User: What surface does my 68-residue minibinder cover on its target, a bacterial peroxidase?

Target sequence: MTDYRAADLPPRARAMLDFAIAITDDPHASTPERIDALRAAGLTDEDILNVVQVTGFFNYYNLMVEALGVDPEPDWPAR

Starting binder: NSEEFETEEEAEEQGELIKKFQKYFIENRGKVKLEVLVDFLHEHGKVIGNTLSKEEIRLIMLAIVENQ

Backbone model:
Amino acid sequence: MTDYRAADLPPRARAMLDFAIAITDDPHASTPERIDALRAAGLTDEDILNVVQVTGFFNYYNLMVEALGVDPEPDWPAR
Amino acid sequence: NSEEFETEEEAEEQGELIKKFQKYFIENRGKVKLEVLVDFLHEHGKVIGNTLSKEEIRLIMLAIVENQ
């Protein structure tokens, strides 16, 4: 899990993760500049939409488990 | 008018995705395994043209977890 930030991460994957983290922290972080960076890394508009969809759904999931007080599954990585 | 129905079909497919997940979530008392969620999102990403690999979906989820 922690190794995904290593230097051998493909540029496409690195751009996707940076974007997902940014919009998780602040939905307004979806700026034209960040979208241009995704395109420069080789993402299509369909790719970008898929990243937003996965990110949004996982944040919805996290909200549900936090709000309902559900313990995480043990197979998830430790923080 | 296929354009009209395409929009309605997309909305229905997204609603079915959310319902499927809610049912799975409730049946498992919220205890969702990582790989099951990865597979779920990959399988149902076909609604909008599945262009992300399972590994890419997993990396996104793990990055969000670590960021929190």

Model: It covers a largely hydrophobic face of several helices, edged with polar and charged residues, plus a loop near the end of the target sequence. All structures and shifts in binding described here come from computation, with no measurement to confirm them. Each mutant is compared with the parent sequence, meaning the best design up to that point.

User: Binder Met61, in helix 3, rests against target Phe58 and Trp76. Judge the Met61Val mutant: does binding drop?

Model: No, it is predicted to hold steady. Valine reaches the same two rings, so methionine's extra length seems unnecessary here. The parent sequence stays as it is.

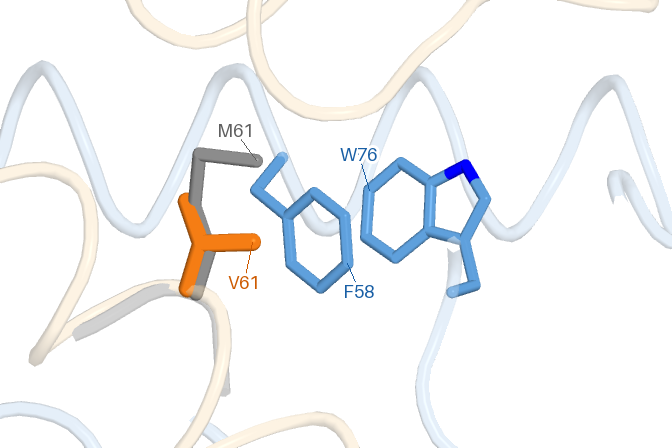
Met61Val beside target Phe58 and Trp76, with the old side chain gray, the new one orange and target residues blue. These views use one predicted model apiece and draw its polar contacts as dashes; the discussion ignores those that don't recur across predictions.

User: A turn further along, binder Val65 touches those same rings. Would Val65Arg be a gain or a loss?

Model: A predicted gain, and this mutant becomes the parent sequence. Arginine keeps both contacts, lies against target Arg79, and hydrogen-bonds to the backbone of target Pro77, while its own backbone bonds to Arg79. Reaching this loop probably outweighs bringing two positive charges together.

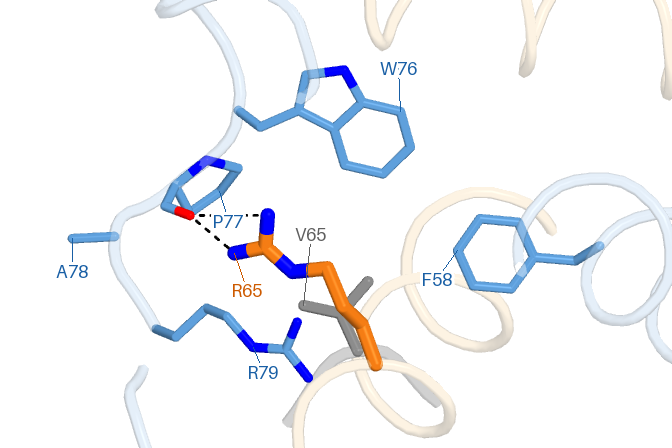
Val65Arg with target Phe58, Trp76, Pro77 and Arg79.

User: Binder loop residue Lys31 grazes target Val70, Asp71 and Glu73, and its neighbor Val32 touches target Tyr61 and makes a backbone hydrogen bond to Trp76. Leu37, in binder helix 2, meets target Phe57, Phe58, Tyr61 and Trp76. What would you anticipate from Lys31Met/Val32Thr/Leu37Phe?

Model: A decline in predicted binding, so the parent sequence stands. No reliable bound arrangement emerges, leaving the new contacts unknown. Phenylalanine may crowd the aromatic cluster that leucine fits, but the three mutations cannot be separated.

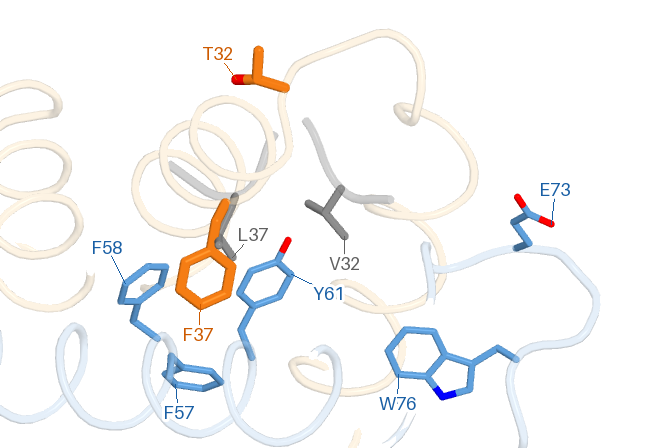
Leu37Phe and Val32Thr with target Phe57, Phe58, Tyr61 and Trp76.

User: Binder Glu4, in a loop, has no stable target contact, while Leu41 in helix 2 leans on target Phe57. Describe the binding consequence of Glu4Asp/Leu41Arg.

Model: Decline, as modelled, and neither mutation is kept. Asp4 stays unengaged. Arg41 hydrogen-bonds to target Gln53 and touches Val54 and Phe57, but placing a charge against that hydrophobic patch may cost more than the bond returns.

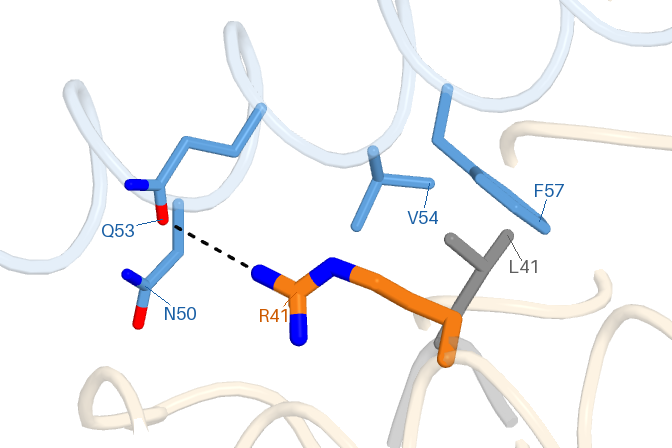
Leu41Arg with target Gln53, Val54 and Phe57.

User: Binder Lys31 only skims the target loop, whereas Glu56 in helix 3 forms a salt bridge with target Arg12 and touches Met16. Is Lys31Tyr/Glu56Lys an upgrade or a downgrade?

Model: A predicted downgrade, which is set aside. Tyr31 settles against target Val70, Asp71 and Glu73, and Lys56 still touches Met16, but the salt bridge is gone. Reversing the charge near target Arg12 is the likelier cause, though it is not isolated.

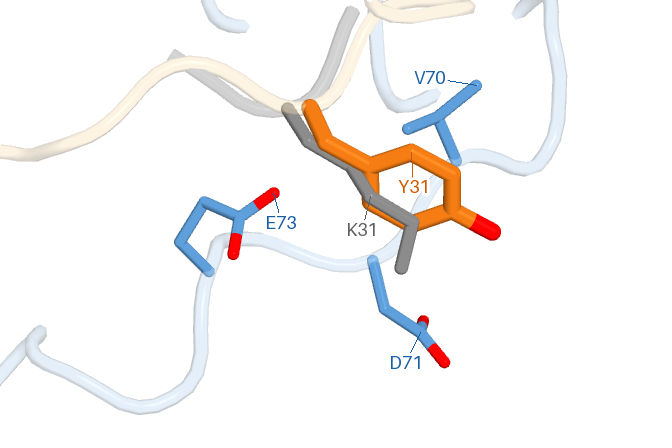
Lys31Tyr with target Val70, Asp71 and Glu73.

User: Binder Phe40, in helix 2, contacts target Phe57, and binder Leu62, in helix 3, contacts target Trp76 and Pro77. Would Phe40Ile/Leu62Phe bind any differently from the parent sequence?

Model: No, essentially no differently in the prediction, and it is not adopted. Ile40 has no lasting contact and Phe62 keeps only Pro77. Binder Leu17 now meets target Phe57, perhaps compensating for the missing ring.

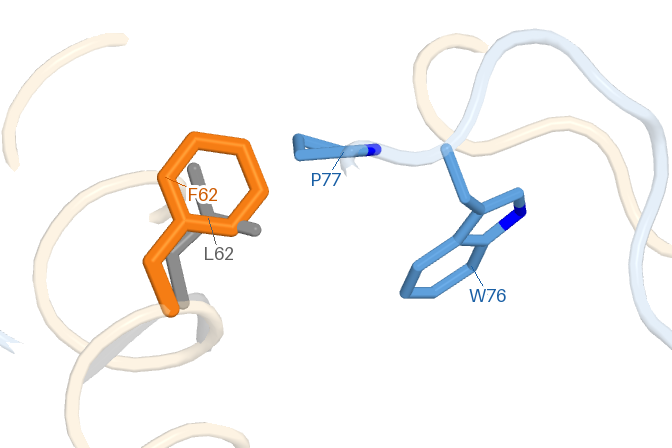
Leu62Phe with target Trp76 and Pro77.

User: Binder Leu37 sits among four target aromatics, and binder Arg65 spans target Phe58, Trp76, Pro77 and Arg79. Judge Leu37Trp/Arg65Leu: does binding drop?

Model: Yes, predicted binding drops sharply, so the parent sequence remains. The complex is too uncertain to read contacts from. Leucine cannot make arginine's side-chain hydrogen bond, and this is another unresolved complex with a large ring at binder position 37, which suggests limited room there.

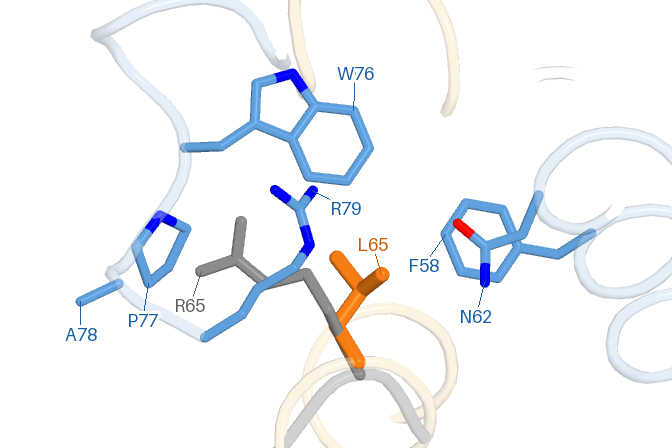
Arg65Leu with target Phe58, Trp76, Pro77 and Arg79.

User: Binder Glu4 has no settled partner, His44 in binder helix 2 touches target Gln53, and binder Met61 lies on target Phe58 and Trp76. Would Glu4Phe/His44Leu/Met61Val be a gain or a loss?

Model: A computed gain, and all three mutations enter the parent sequence. Phe4 makes no consistent contact here, while Leu44 and Val61 keep their predecessors' partners. Elsewhere, binder Leu41 picks up target Val54, and binder Ile60 picks up target Leu17. Met61Val alone is neutral in the starting binder, which points toward the other two mutations, but their own contacts do not explain the gain.

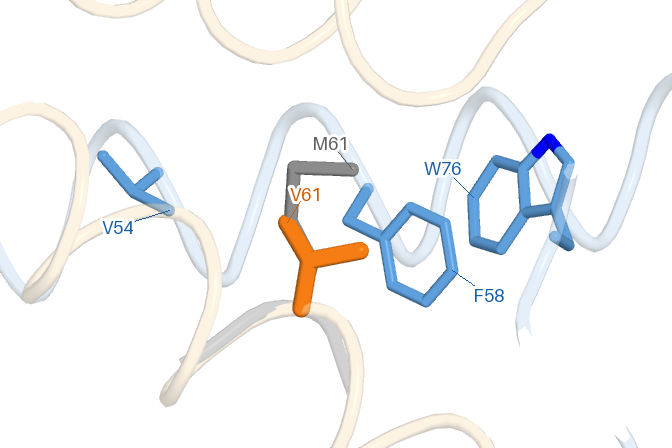
Met61Val with target Val54, Phe58 and Trp76.

User: In the binder loop, Val32 engages target Tyr61 and Trp76, and Lys33 lies along target Glu73 and Asp75. Glu66, in binder helix 3, brushes target Thr2, Ala78 and Arg79. What would you anticipate from Val32Asn/Lys33Tyr/Glu66Trp?

Model: A steep predicted decline, so nothing carries forward. The binder cannot be placed with confidence. Losing a small hydrophobic residue and a positive charge beside the target's acidic loop could matter, as could the bulky tryptophan.

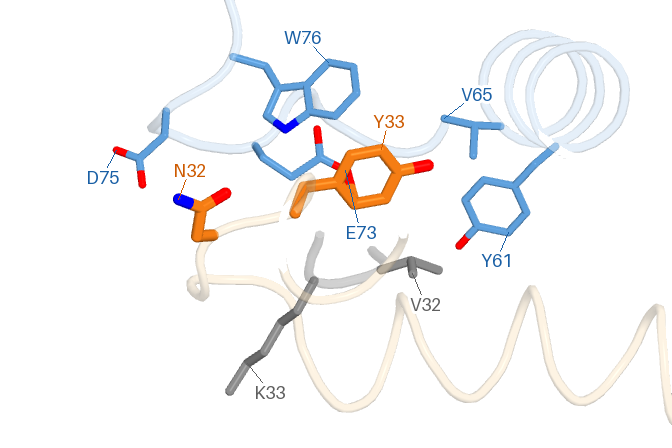
Lys33Tyr and Val32Asn with target Tyr61, Glu73, Asp75 and Trp76.

User: Binder Asn50, in the loop before helix 3, touches target Glu46. Binder Arg65 contacts target Phe58 and Trp76, bonds to Pro77 and sits by the like-charged Arg79. Describe the binding consequence of Asn50Ser/Arg65Tyr.

Model: Improvement, predicted to be large, making this the parent sequence. Ser50 hydrogen-bonds to the target's Asp47 and Asn50. Tyr65 lies against target Phe58, Trp76, Pro77 and Arg79, keeps the bond to Pro77's backbone, and bonds to Arg79 through its own backbone. Tyrosine plausibly offers arginine's reach without the repulsion, while serine secures a separate polar patch. Either or both may be responsible.

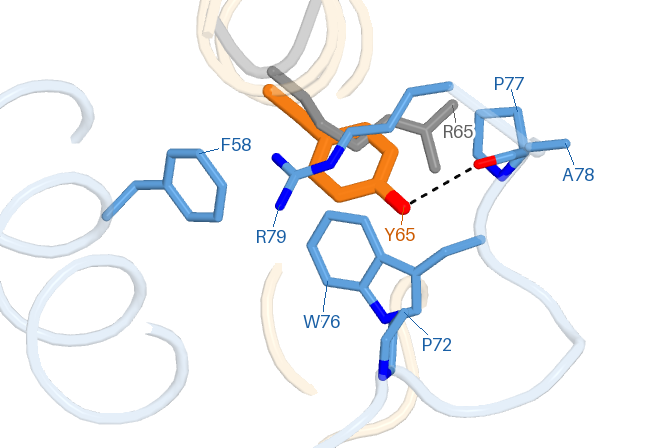
Arg65Tyr with target Phe58, Trp76, Pro77 and Arg79.

User: Gln14, in binder helix 1, hydrogen-bonds to target Gln53, and binder loop residue Thr51 to target Arg12 and Asp47. Asn67, in binder helix 3, touches target Ile21. Is Gln14Ala/Thr51Lys/Asn67Ser an upgrade or a downgrade?

Model: A large downgrade in the prediction, leaving the parent sequence in place. Ala14 loses contact, Ser67 scarcely reaches Ile21, and Lys51 retains only a backbone bond to Asp47. The lost side-chain hydrogen bonds probably add up, and lysine may be unwelcome near target Arg12.

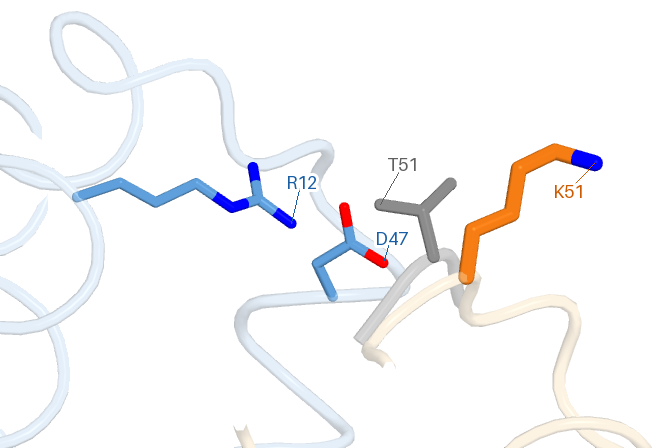
Thr51Lys with target Arg12 and Asp47.

User: In binder helix 2, Glu35 just reaches target Asp75, and Leu44 now rests on target Phe57. Would Glu35Asp/Leu44Asp bind any differently?

Model: Yes, it is expected to bind far more weakly, and it is dropped. Asp35 remains marginal, while Asp44 has no stable target contact. Replacing hydrophobic cover for Phe57 with a short, charged side chain seems the likelier problem.

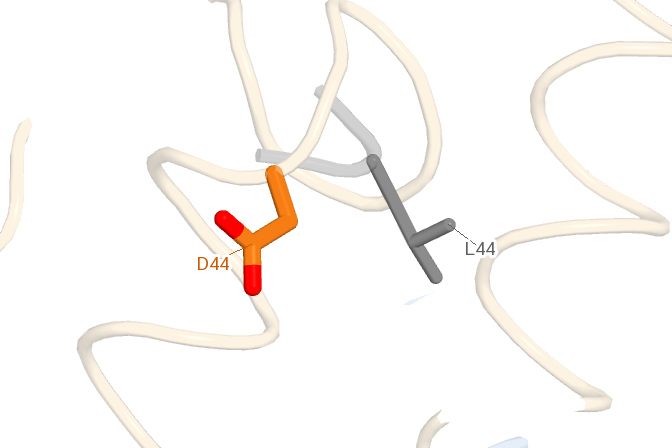
Leu44Asp with the old binder laid onto the new pose and no target residue near enough to draw.

User: Leu34, in binder helix 2, touches target Trp76 and bonds through its backbone to Asp75. Binder Leu44 covers target Phe57, and binder loop residue Leu52 nestles among target Met16, Asp47, Asn50 and Val51. Judge Leu34Arg/Leu44Tyr/Leu52Met: does binding drop?

Model: Yes, modelled binding falls a long way, so the leucines stay. Arg34 adds a hydrogen bond to Asp75's backbone, Met52 keeps the same neighbors, and Tyr44 meets target Gln53 instead of Phe57. That shift may hurt, but the contacts do not readily explain so large a loss.

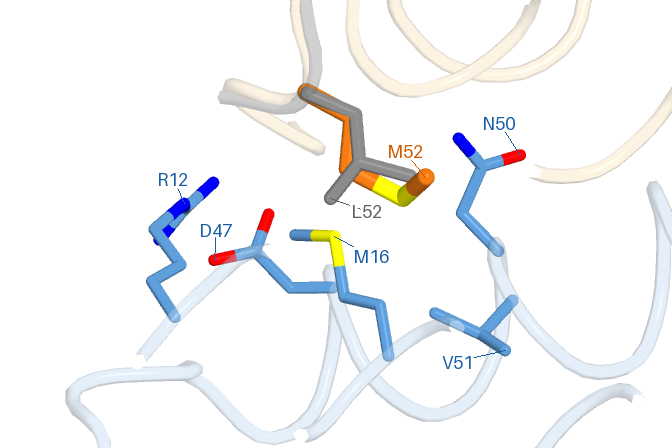
Leu52Met with target Met16, Asp47, Asn50 and Val51.

User: In the current parent sequence, binder Phe4 lies against target Asp45 and Ile48, and binder Thr51 links target Arg12 and Asp47. Would Phe4Asn/Thr51His be a gain or a loss?

Model: A predicted loss, and neither is retained. Asn4 disengages, and His51 keeps just the backbone bond to Asp47. As with lysine, the replacement seems unable to stand in for threonine's hydroxyl, although removing the phenylalanine may contribute too.

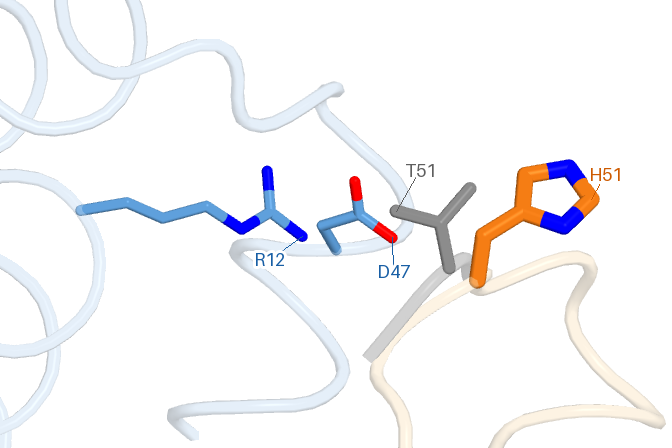
Thr51His with target Arg12 and Asp47.

User: Take binder Thr51 again, with Leu52 in its niche by target Met16 and Val51, and binder Tyr65 against target Phe58 and the Trp76 loop. What would you anticipate from Thr51Leu/Leu52Glu/Tyr65Ile?

Model: A decline in computed binding, so the parent sequence holds. Leu51 loses the side-chain hydrogen bonds. Glu52 bonds to target Asn50 but leaves Val51 and puts a negative charge near Asp47. Ile65 keeps the hydrophobic contacts but gives up target Arg79 and the bond to Pro77. Any of these could contribute.

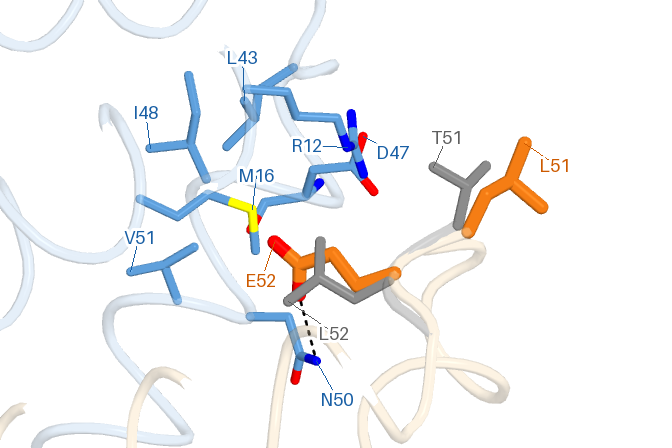
Leu52Glu and Thr51Leu with target Arg12, Met16, Asp47, Asn50 and Val51.

User: Binder loop residue Glu6 lightly touches target Leu49 and Gln53, and binder Leu34 sits by target Asp75 and Trp76. Describe the binding consequence of Glu6Asp/Leu34Glu.

Model: Decline, by prediction, and the mutant is not kept. Asp6 stays peripheral. Glu34 preserves the backbone bond and the Trp76 contact, but its carboxylate approaches target Asp75, making repulsion a reasonable explanation. Since the Arg34 mutant also fares poorly, this position may simply prefer an uncharged side chain.

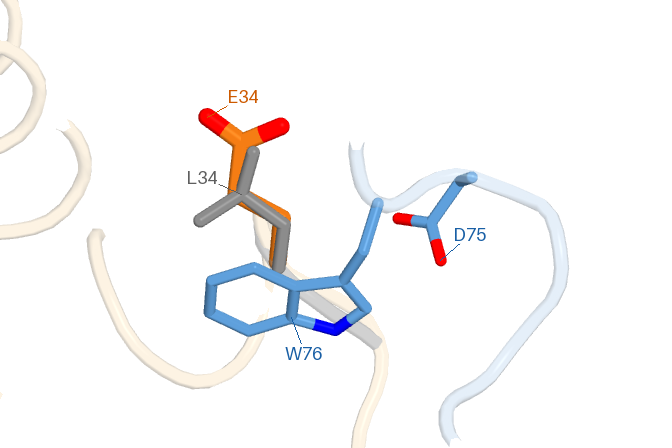
Leu34Glu with target Asp75 and Trp76.

User: Which design ranks highest overall?

Model: The one carrying Glu4Phe/His44Leu/Asn50Ser/Met61Val/Val65Tyr relative to the start. It is predicted to bind far better than the starting binder, with a confidently modelled interface.

Final binder: NSEFFETEEEAEEQGELIKKFQKYFIENRGKVKLEVLVDFLHELGKVIGSTLSKEEIRLIVLAIYENQ

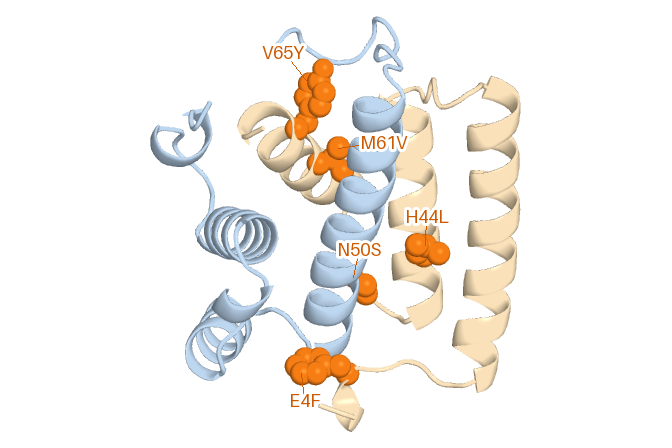
The whole final complex, with the target pale blue, the binder pale orange and side chains that differ from the start as orange spheres.

User: What does this target want from a binder?

Model: The predictions favor hydrophobic cover for target Phe57, Phe58 and Trp76, supplied by aliphatic binder residues such as Leu34, Leu37, Leu41, Leu44 and Val61, with binder Phe21 and Phe25 on target Tyr61. At binder position 65, they favor a side chain that both packs and hydrogen-bonds to the target loop, with tyrosine in the best design.

At the polar edge, they favor small hydroxyl residues at binder positions 50 and 51, which together engage target Arg12, Asp47 and Asn50. Binder Leu52 fills the adjoining niche, and binder Glu56 pairs with target Arg12.

They disfavor charges at binder positions 34, 41, 44 and 52, large rings at 37, larger replacements for Thr51, and charge reversal at 56. Most of these preferences are inferred from mutations made together, so the overall pattern is firmer than any single assignment.